User: The target is the bacillithiol system redox-active protein YtxJ from Flavobacteriaceae.

Target sequence: MAFFNSIFGSKDSIPKENFPWVSLNQTEQVNQLTQESKTRYVLIFKHSTRCGISRFSLQNFESDFTPDPSKVSLYFLDILNHRAISNEIASRFDVVHQSPQVLLIKDSNVIYTESHGHISTQEIQNLIQEH

Starting nanobody, numbered sequentially along the chain: QVQLQESGGGLVQPGGSLRLSCAASGSISRIFGMGWYRQDPGKGRELVALIFNGGYTKYAGSVKGRFTISRDNAKNTVYLEMSSLKPEDTAVYYCNARLYLSSGGSEQFWGQGTQVTVSS

Here is the predicted structure of the unmutated complex.
Amino acid sequence: MAFFNSIFGSKDSIPKENFPWVSLNQTEQVNQLTQESKTRYVLIFKHSTRCGISRFSLQNFESDFTPDPSKVSLYFLDILNHRAISNEIASRFDVVHQSPQVLLIKDSNVIYTESHGHISTQEIQNLIQEH
Amino acid sequence: QVQLQESGGGLVQPGGSLRLSCAASGSISRIFGMGWYRQDPGKGRELVALIFNGGYTKYAGSVKGRFTISRDNAKNTVYLEMSSLKPEDTAVYYCNARLYLSSGGSEQFWGQGTQVTVSS
């Protein structure tokens, strides 16, 4: 599956069977993940399933990020189907909506957010790791 | 634009203490994190400590237990209390602020740096 296929419709983006995404598809989950952030890191990945650039960004993140379920919970948000949830996150955390976009949350606070080509898996891992 | 002004650096003997301050001014309403990095000549900047809105703090392992970061919201100032200082703590210390952009995403701002020298 080639990255340079820029048309939508191809879904060969991830080595996905072992990547521990939780689908963010109910508004009530925003309260739940905020509470969860008091004991662990929470990452929200906002993704547009119809956008090749968003798909490429997701592939890069999944390729470069090493999940540790004991330290971070990973939420995946399909913004085309769940706009109300995306709006609630933007309002709750005072972060202008973008896609693709990552928010990293700890103790109910955003500690990292970036969008598009500025998403850095290395910076995210550095913030999660003990130094 | 955000301006960061550090103070409190200087020369101190091993085992001594210093307190660094960083005052933020300008367009500060969107700051969500502040802290300190340090840099030896010819090397990249290394995280020392960060404090985020709501009080979450993160420290480098090499300073945990010796350094304490705190914030005075009324003065928009963060402090780094450094104790049990060692020669390897010698560096330029840079204040860092992290801001939400109105266009989305974030940006980091840096102070001019303050020298800390631990030497007998």

Model: All structures and binding effects here are computational predictions, with no experimental measurements behind them.

User: The first trial is Y56E, in the binder's CDR2. What happens?

Model: Predicted affinity decreases sharply against the starting design, which remains the reference, meaning the best design so far. Binder Y56 hydrogen-bonds to target Y41 and packs against target K106, D107 and I111, whereas the mutant has no reliable binding pose. Glutamate probably fails to replace the ring's broad surface, and it brings negative charge near target D107.

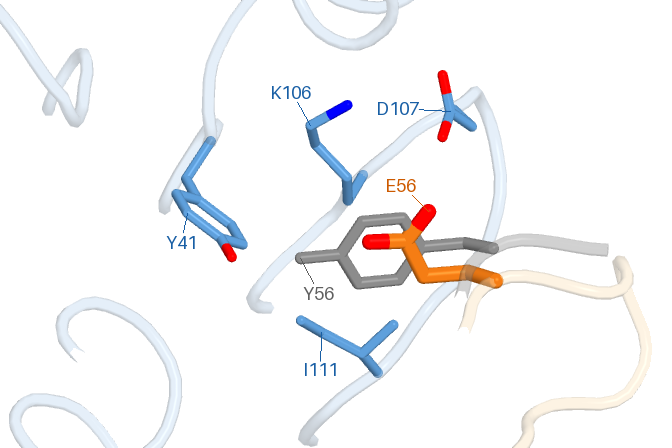
Y56E beside target Y41, K106, D107 and I111, with the old side chain gray, the new one orange and target residues blue. Each close-up shows one of several predicted models, with close polar atoms joined by dashes; the text goes by what most predictions agree on, which may be fewer bonds.

User: What about K58N, also in CDR2?

Model: Predicted affinity decreases. Binder K58 lies against target L127 and hydrogen-bonds to the backbone of L127 and Q129. The mutant's placement is uncertain, but asparagine is plausibly too short to reach those backbone atoms.

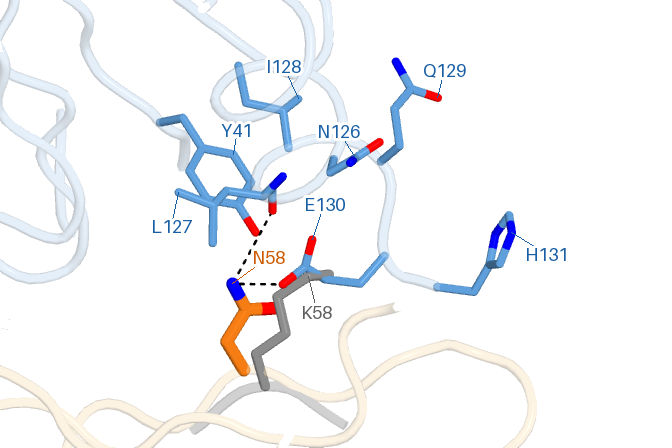
K58N with target Y41 and the stretch from N126 to H131.

User: How does F52D fare?

Model: It brings a large decrease in predicted affinity. In the reference, this CDR2 phenylalanine rests on target I111, a nonpolar strand residue. No dependable pose emerges with aspartate, which likely gives up that hydrophobic contact and puts a charge where it is costly to bury.

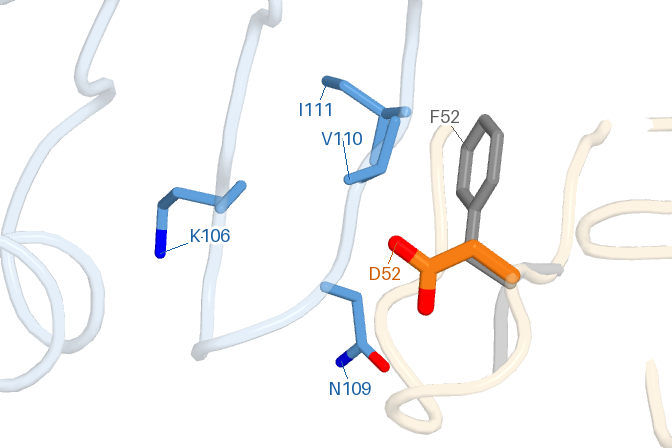
F52D laid onto the reference pose, near target K106, N109, V110 and I111.

User: What does S106K do in CDR3?

Model: Predicted affinity decreases steeply. Binder S106 hydrogen-bonds to target E114 and to the backbone of T113. Lysine might seem a natural partner for glutamate, yet the mutant cannot be placed with confidence. The site may need a short hydrogen-bonding group close to the strand.

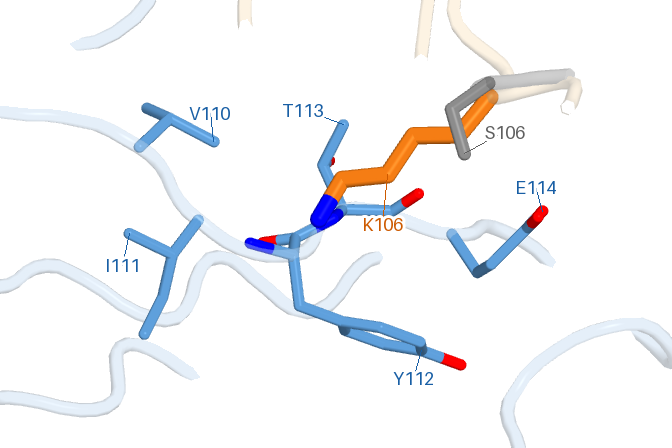
S106K overlaid on the reference pose, alongside target V110 through E114.

User: And G54E, in CDR2?

Model: Here predicted affinity decreases greatly. Binder G54 only grazes target N109, and the glutamate variant has no trustworthy pose. The nearby target loop carries D107, so an added negative charge may be unwelcome.

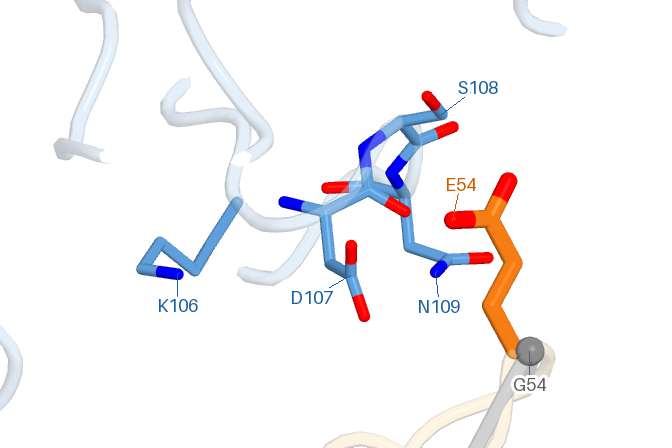
G54E superimposed on the reference pose, by target K106, D107, S108 and N109.

User: What comes of G105D in CDR3?

Model: A large decrease in predicted affinity follows. Binder G105 sits lightly against target Q101, T113, E114 and S115. With aspartate, the binding arrangement is unresolved. Repulsion from target E114, crowding or lost backbone flexibility could each contribute.

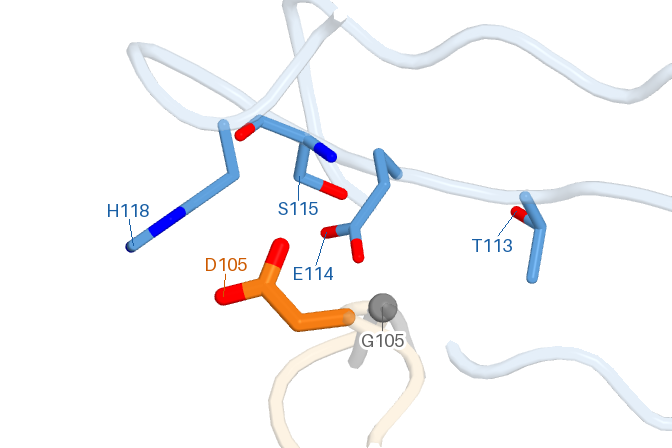
G105D laid onto the reference pose, with target T113, E114, S115 and H118.

User: Back at binder position 106, what about S106F?

Model: Predicted affinity decreases markedly, and no convincing pose is found. Phenylalanine has no side-chain group to reproduce serine's hydrogen bonds with target T113 and E114. Since both a long charged residue and an aromatic one do poorly, the position appears to suit something small and polar.

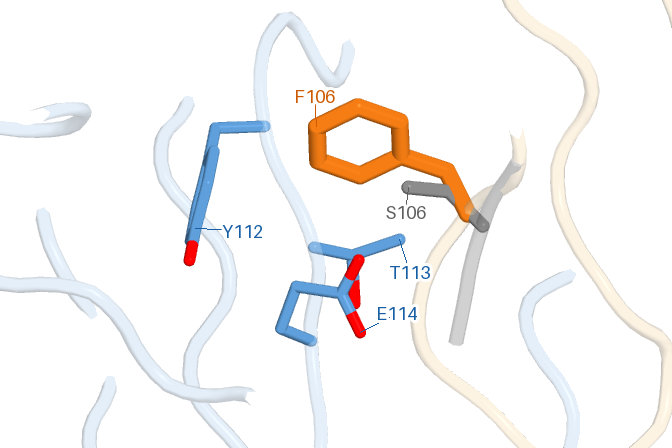
S106F overlaid on the reference pose, next to target Y112, T113 and E114.

User: How does Y56F compare with the reference?

Model: Predicted affinity increases, and Y56F becomes the new reference. Removing the hydroxyl costs the hydrogen bond to target Y41, but the ring now packs against Y41 while keeping its contacts with target K106, D107 and I111. Together with Y56E, this suggests that the ring is what matters. The hydroxyl's bond may not repay the cost of taking it out of water.

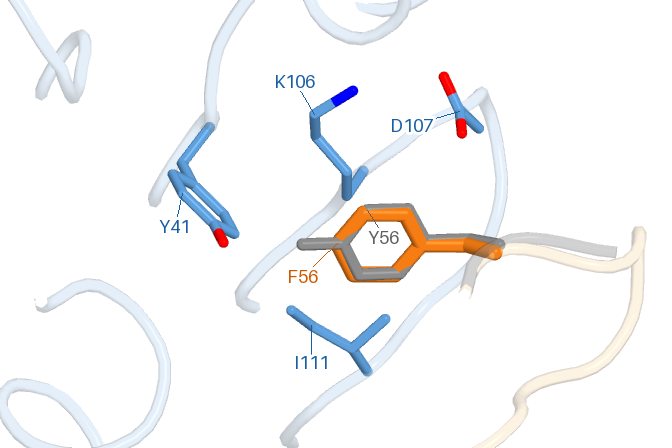
Y56F among target Y41, K106, D107 and I111.

User: What is the effect of G104N in CDR3?

Model: Relative to the Y56F reference, predicted affinity decreases sharply. Binder G104 makes only glancing contact with target V96, Q98 and S115, and the mutant lacks a reliable pose. Those light contacts do not explain the loss, though the loop may depend on glycine's small size or flexibility.

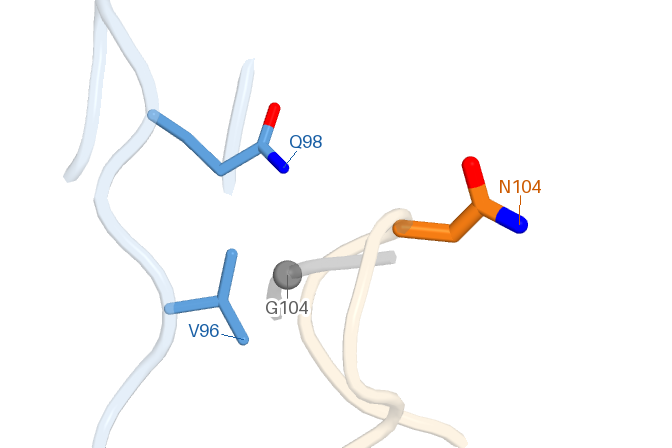
G104N near target V96 and Q98.

User: And F56I?

Model: Predicted affinity decreases, so F56 stays. Isoleucine still packs on target K106 and D107 and picks up N109, but it loses the ring's packing on Y41 and I111. Elsewhere, binder K58 gains a hydrogen bond to target Y41 and binder K64 settles against target H131, without making up the difference. Hydrophobicity alone seems insufficient at position 56, where a flat ring spans more surface.

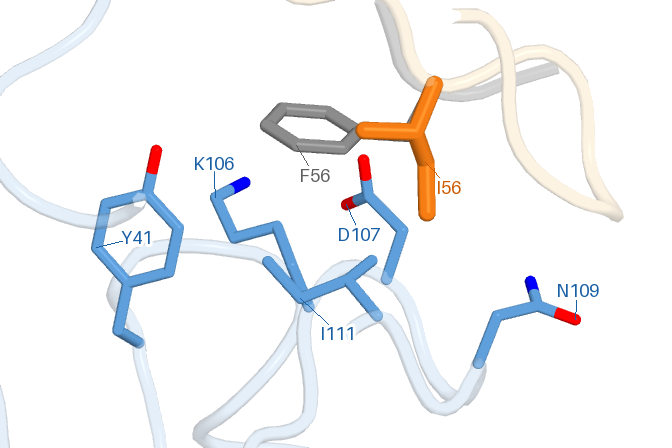
F56I with target Y41, K106, D107, N109 and I111.

User: What happens with N53T in CDR2?

Model: The decrease in predicted affinity is large. Binder N53 hydrogen-bonds to target N109 through its own backbone, which threonine could in principle also do, yet the mutant's pose is uncertain. One possibility is that threonine, branched close to the backbone, disfavors the turn that presents this bond.

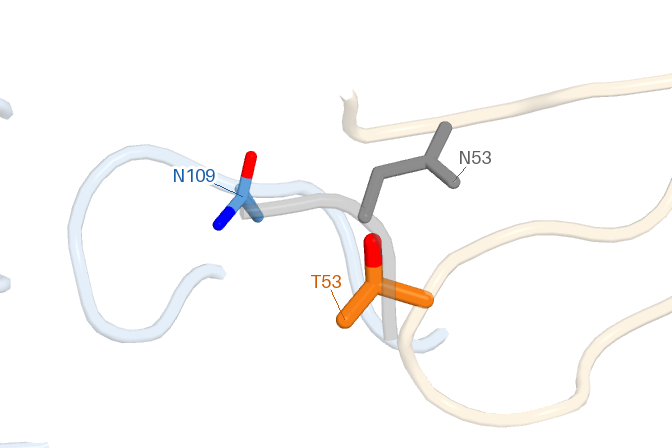
N53T beside target N109.

User: How does R98L in CDR3 turn out?

Model: Predicted affinity decreases heavily. Binder R98 forms a salt bridge with E123 on a target helix. Leucine is shorter and uncharged, so it cannot make that pairing, and the variant has no well-defined pose. The salt bridge probably helps anchor the binder.

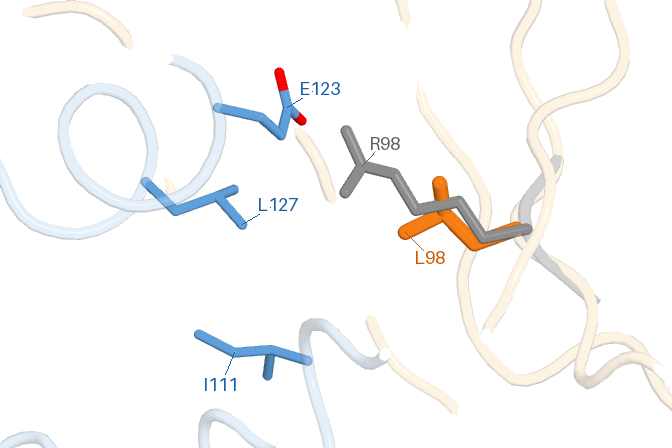
R98L superimposed on the reference pose, with target I111, E123 and L127.

User: What about K58H?

Model: Predicted affinity decreases by a wide margin, with no credible pose for the mutant. Histidine is shorter than lysine and mostly neutral, so it probably cannot keep the hydrogen bonds to the backbone of target L127 and Q129. As with K58N, polarity seems a poor substitute for reach and positive charge.

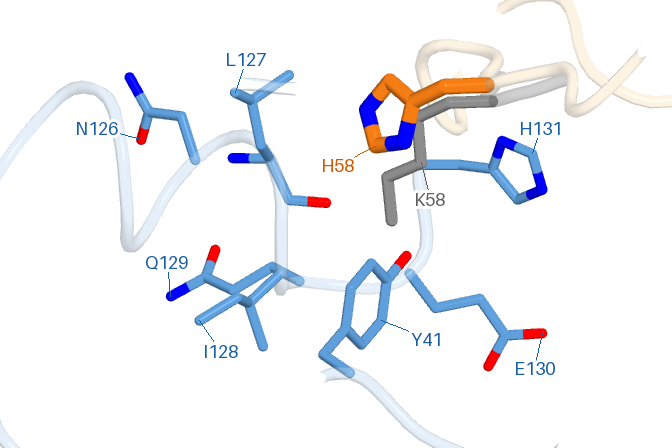
K58H near target Y41 and residues N126 through H131.

User: What does L50W do in CDR2?

Model: It produces a steep decrease in predicted affinity. Binder L50 just brushes target L127, and the tryptophan variant cannot be positioned reliably. A light contact need not mean spare room, and the bulky ring may crowd the target or neighboring binder side chains.

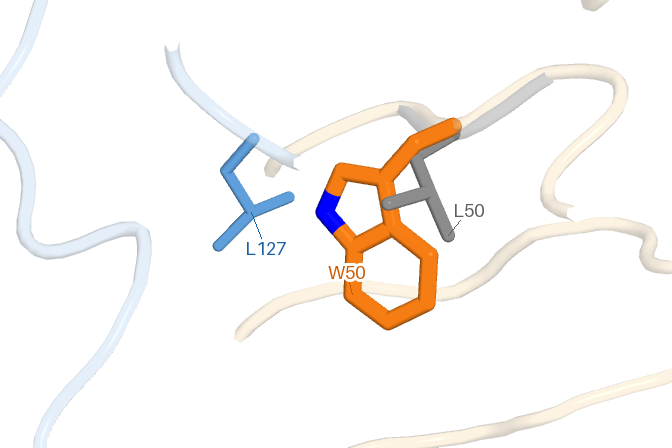
L50W laid onto the reference pose, beside target L127.

User: And L101F in CDR3?

Model: Predicted affinity decreases greatly. Binder L101 has only a marginal contact with target V96, and phenylalanine leaves the pose in doubt. The contacts offer no clear explanation for so large an effect.

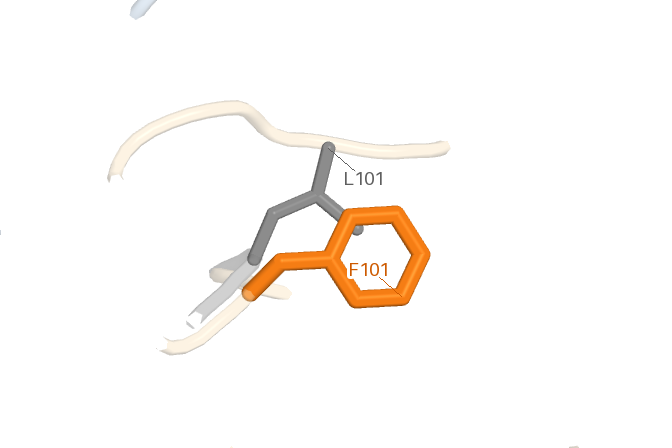
L101F, with no target residue close enough to be drawn.

User: How does G54L fare?

Model: Predicted affinity increases, making Y56F/G54L the reference. Where glycine only skimmed target N109, leucine packs against S108 and N109, and its backbone hydrogen-bonds to N109. Binder F52 and F56 also gain packing on target N109, and binder K58 gains a hydrogen bond to target Y41. Leucine seems to seat CDR2 more snugly. There is evidently room for a side chain, so the trouble with G54E was more likely charge than size.

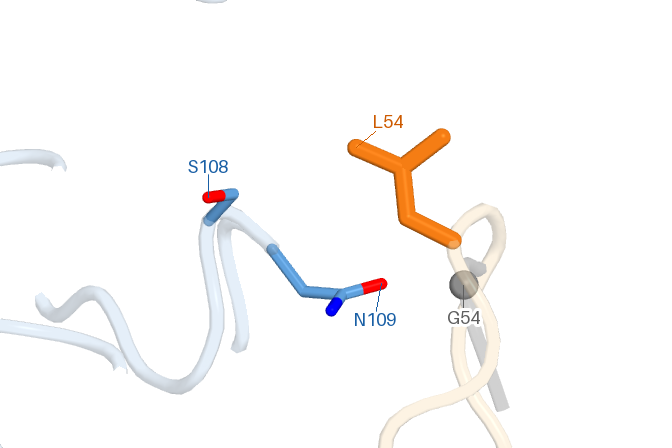
G54L next to target S108 and N109.

User: What is the result of Y100L in CDR3?

Model: Predicted affinity increases, and the reference becomes Y56F/G54L/Y100L. Binder Y100 packs on target V95, V110 and T113 and hydrogen-bonds to the backbone of F93, while leucine only lightly touches target D94, V95 and T113. The contacts therefore do not account for the gain. Perhaps the smaller side chain relieves strain in the loop.

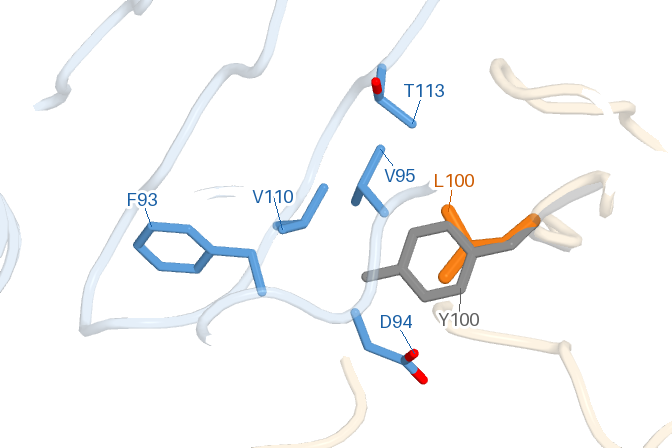
Y100L with target F93, D94, V95, V110 and T113.

User: And S103W, also in CDR3?

Model: Predicted affinity is essentially unchanged, so the reference keeps S103. Serine and tryptophan both hydrogen-bond to target Q98 through the binder's backbone, and the large ring adds no packing. That suggests the side chain matters little here.

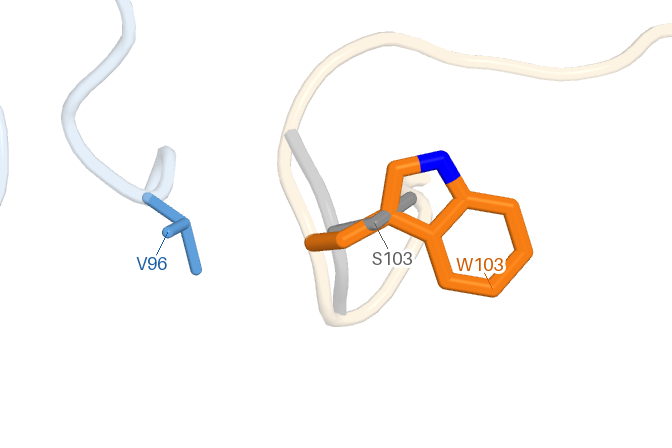
S103W near target V96.

User: Which design is best overall, and what does this target want from a binder?

Model: The best is G54L/Y56F/Y100L, with a large increase in predicted affinity over the start and a confidently modelled interface.

Final sequence: QVQLQESGGGLVQPGGSLRLSCAASGSISRIFGMGWYRQDPGKGRELVALIFNLGFTKYAGSVKGRFTISRDNAKNTVYLEMSSLKPEDTAVYYCNARLLLSSGGSEQFWGQGTQVTVSS

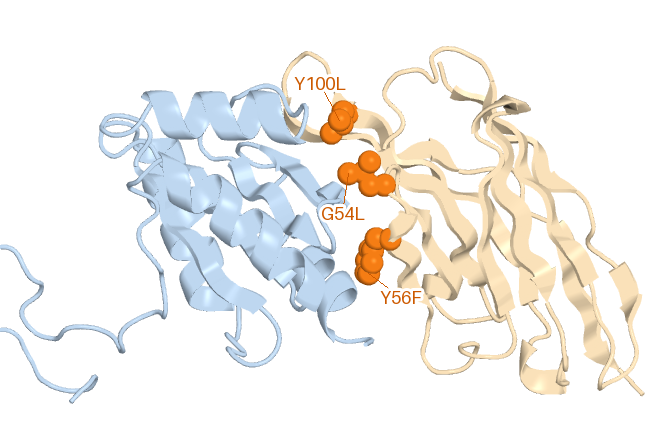
The final complex, with the target pale blue, the binder pale orange and the side chains that differ from the start as orange spheres.

The predictions favor nonpolar CDR2 side chains over the target surface from K106 to I111. That means phenylalanine at binder position 52, leucine at 54 and an aromatic ring at 56, preferably without a hydroxyl, with N53 retained between them. Binder F32 adds packing on target V110 and I111, and binder R30 forms a salt bridge with target D94, though neither was varied.

Around that patch, they favor specific polar partners: the long, positive binder K58 reaching target Y41 and the backbone of L127 and E130, binder R98 pairing with target E123, and the small binder S106 bonding to target T113 and E114. Leucine is preferred to tyrosine at binder position 100, while 103 accepts either serine or tryptophan.

The changes to avoid, by these predictions, are acidic residues at binder positions 52, 54, 56 and 105, shorter or neutral replacements for K58 and R98, and added bulk at 50, 101, 104 and 106.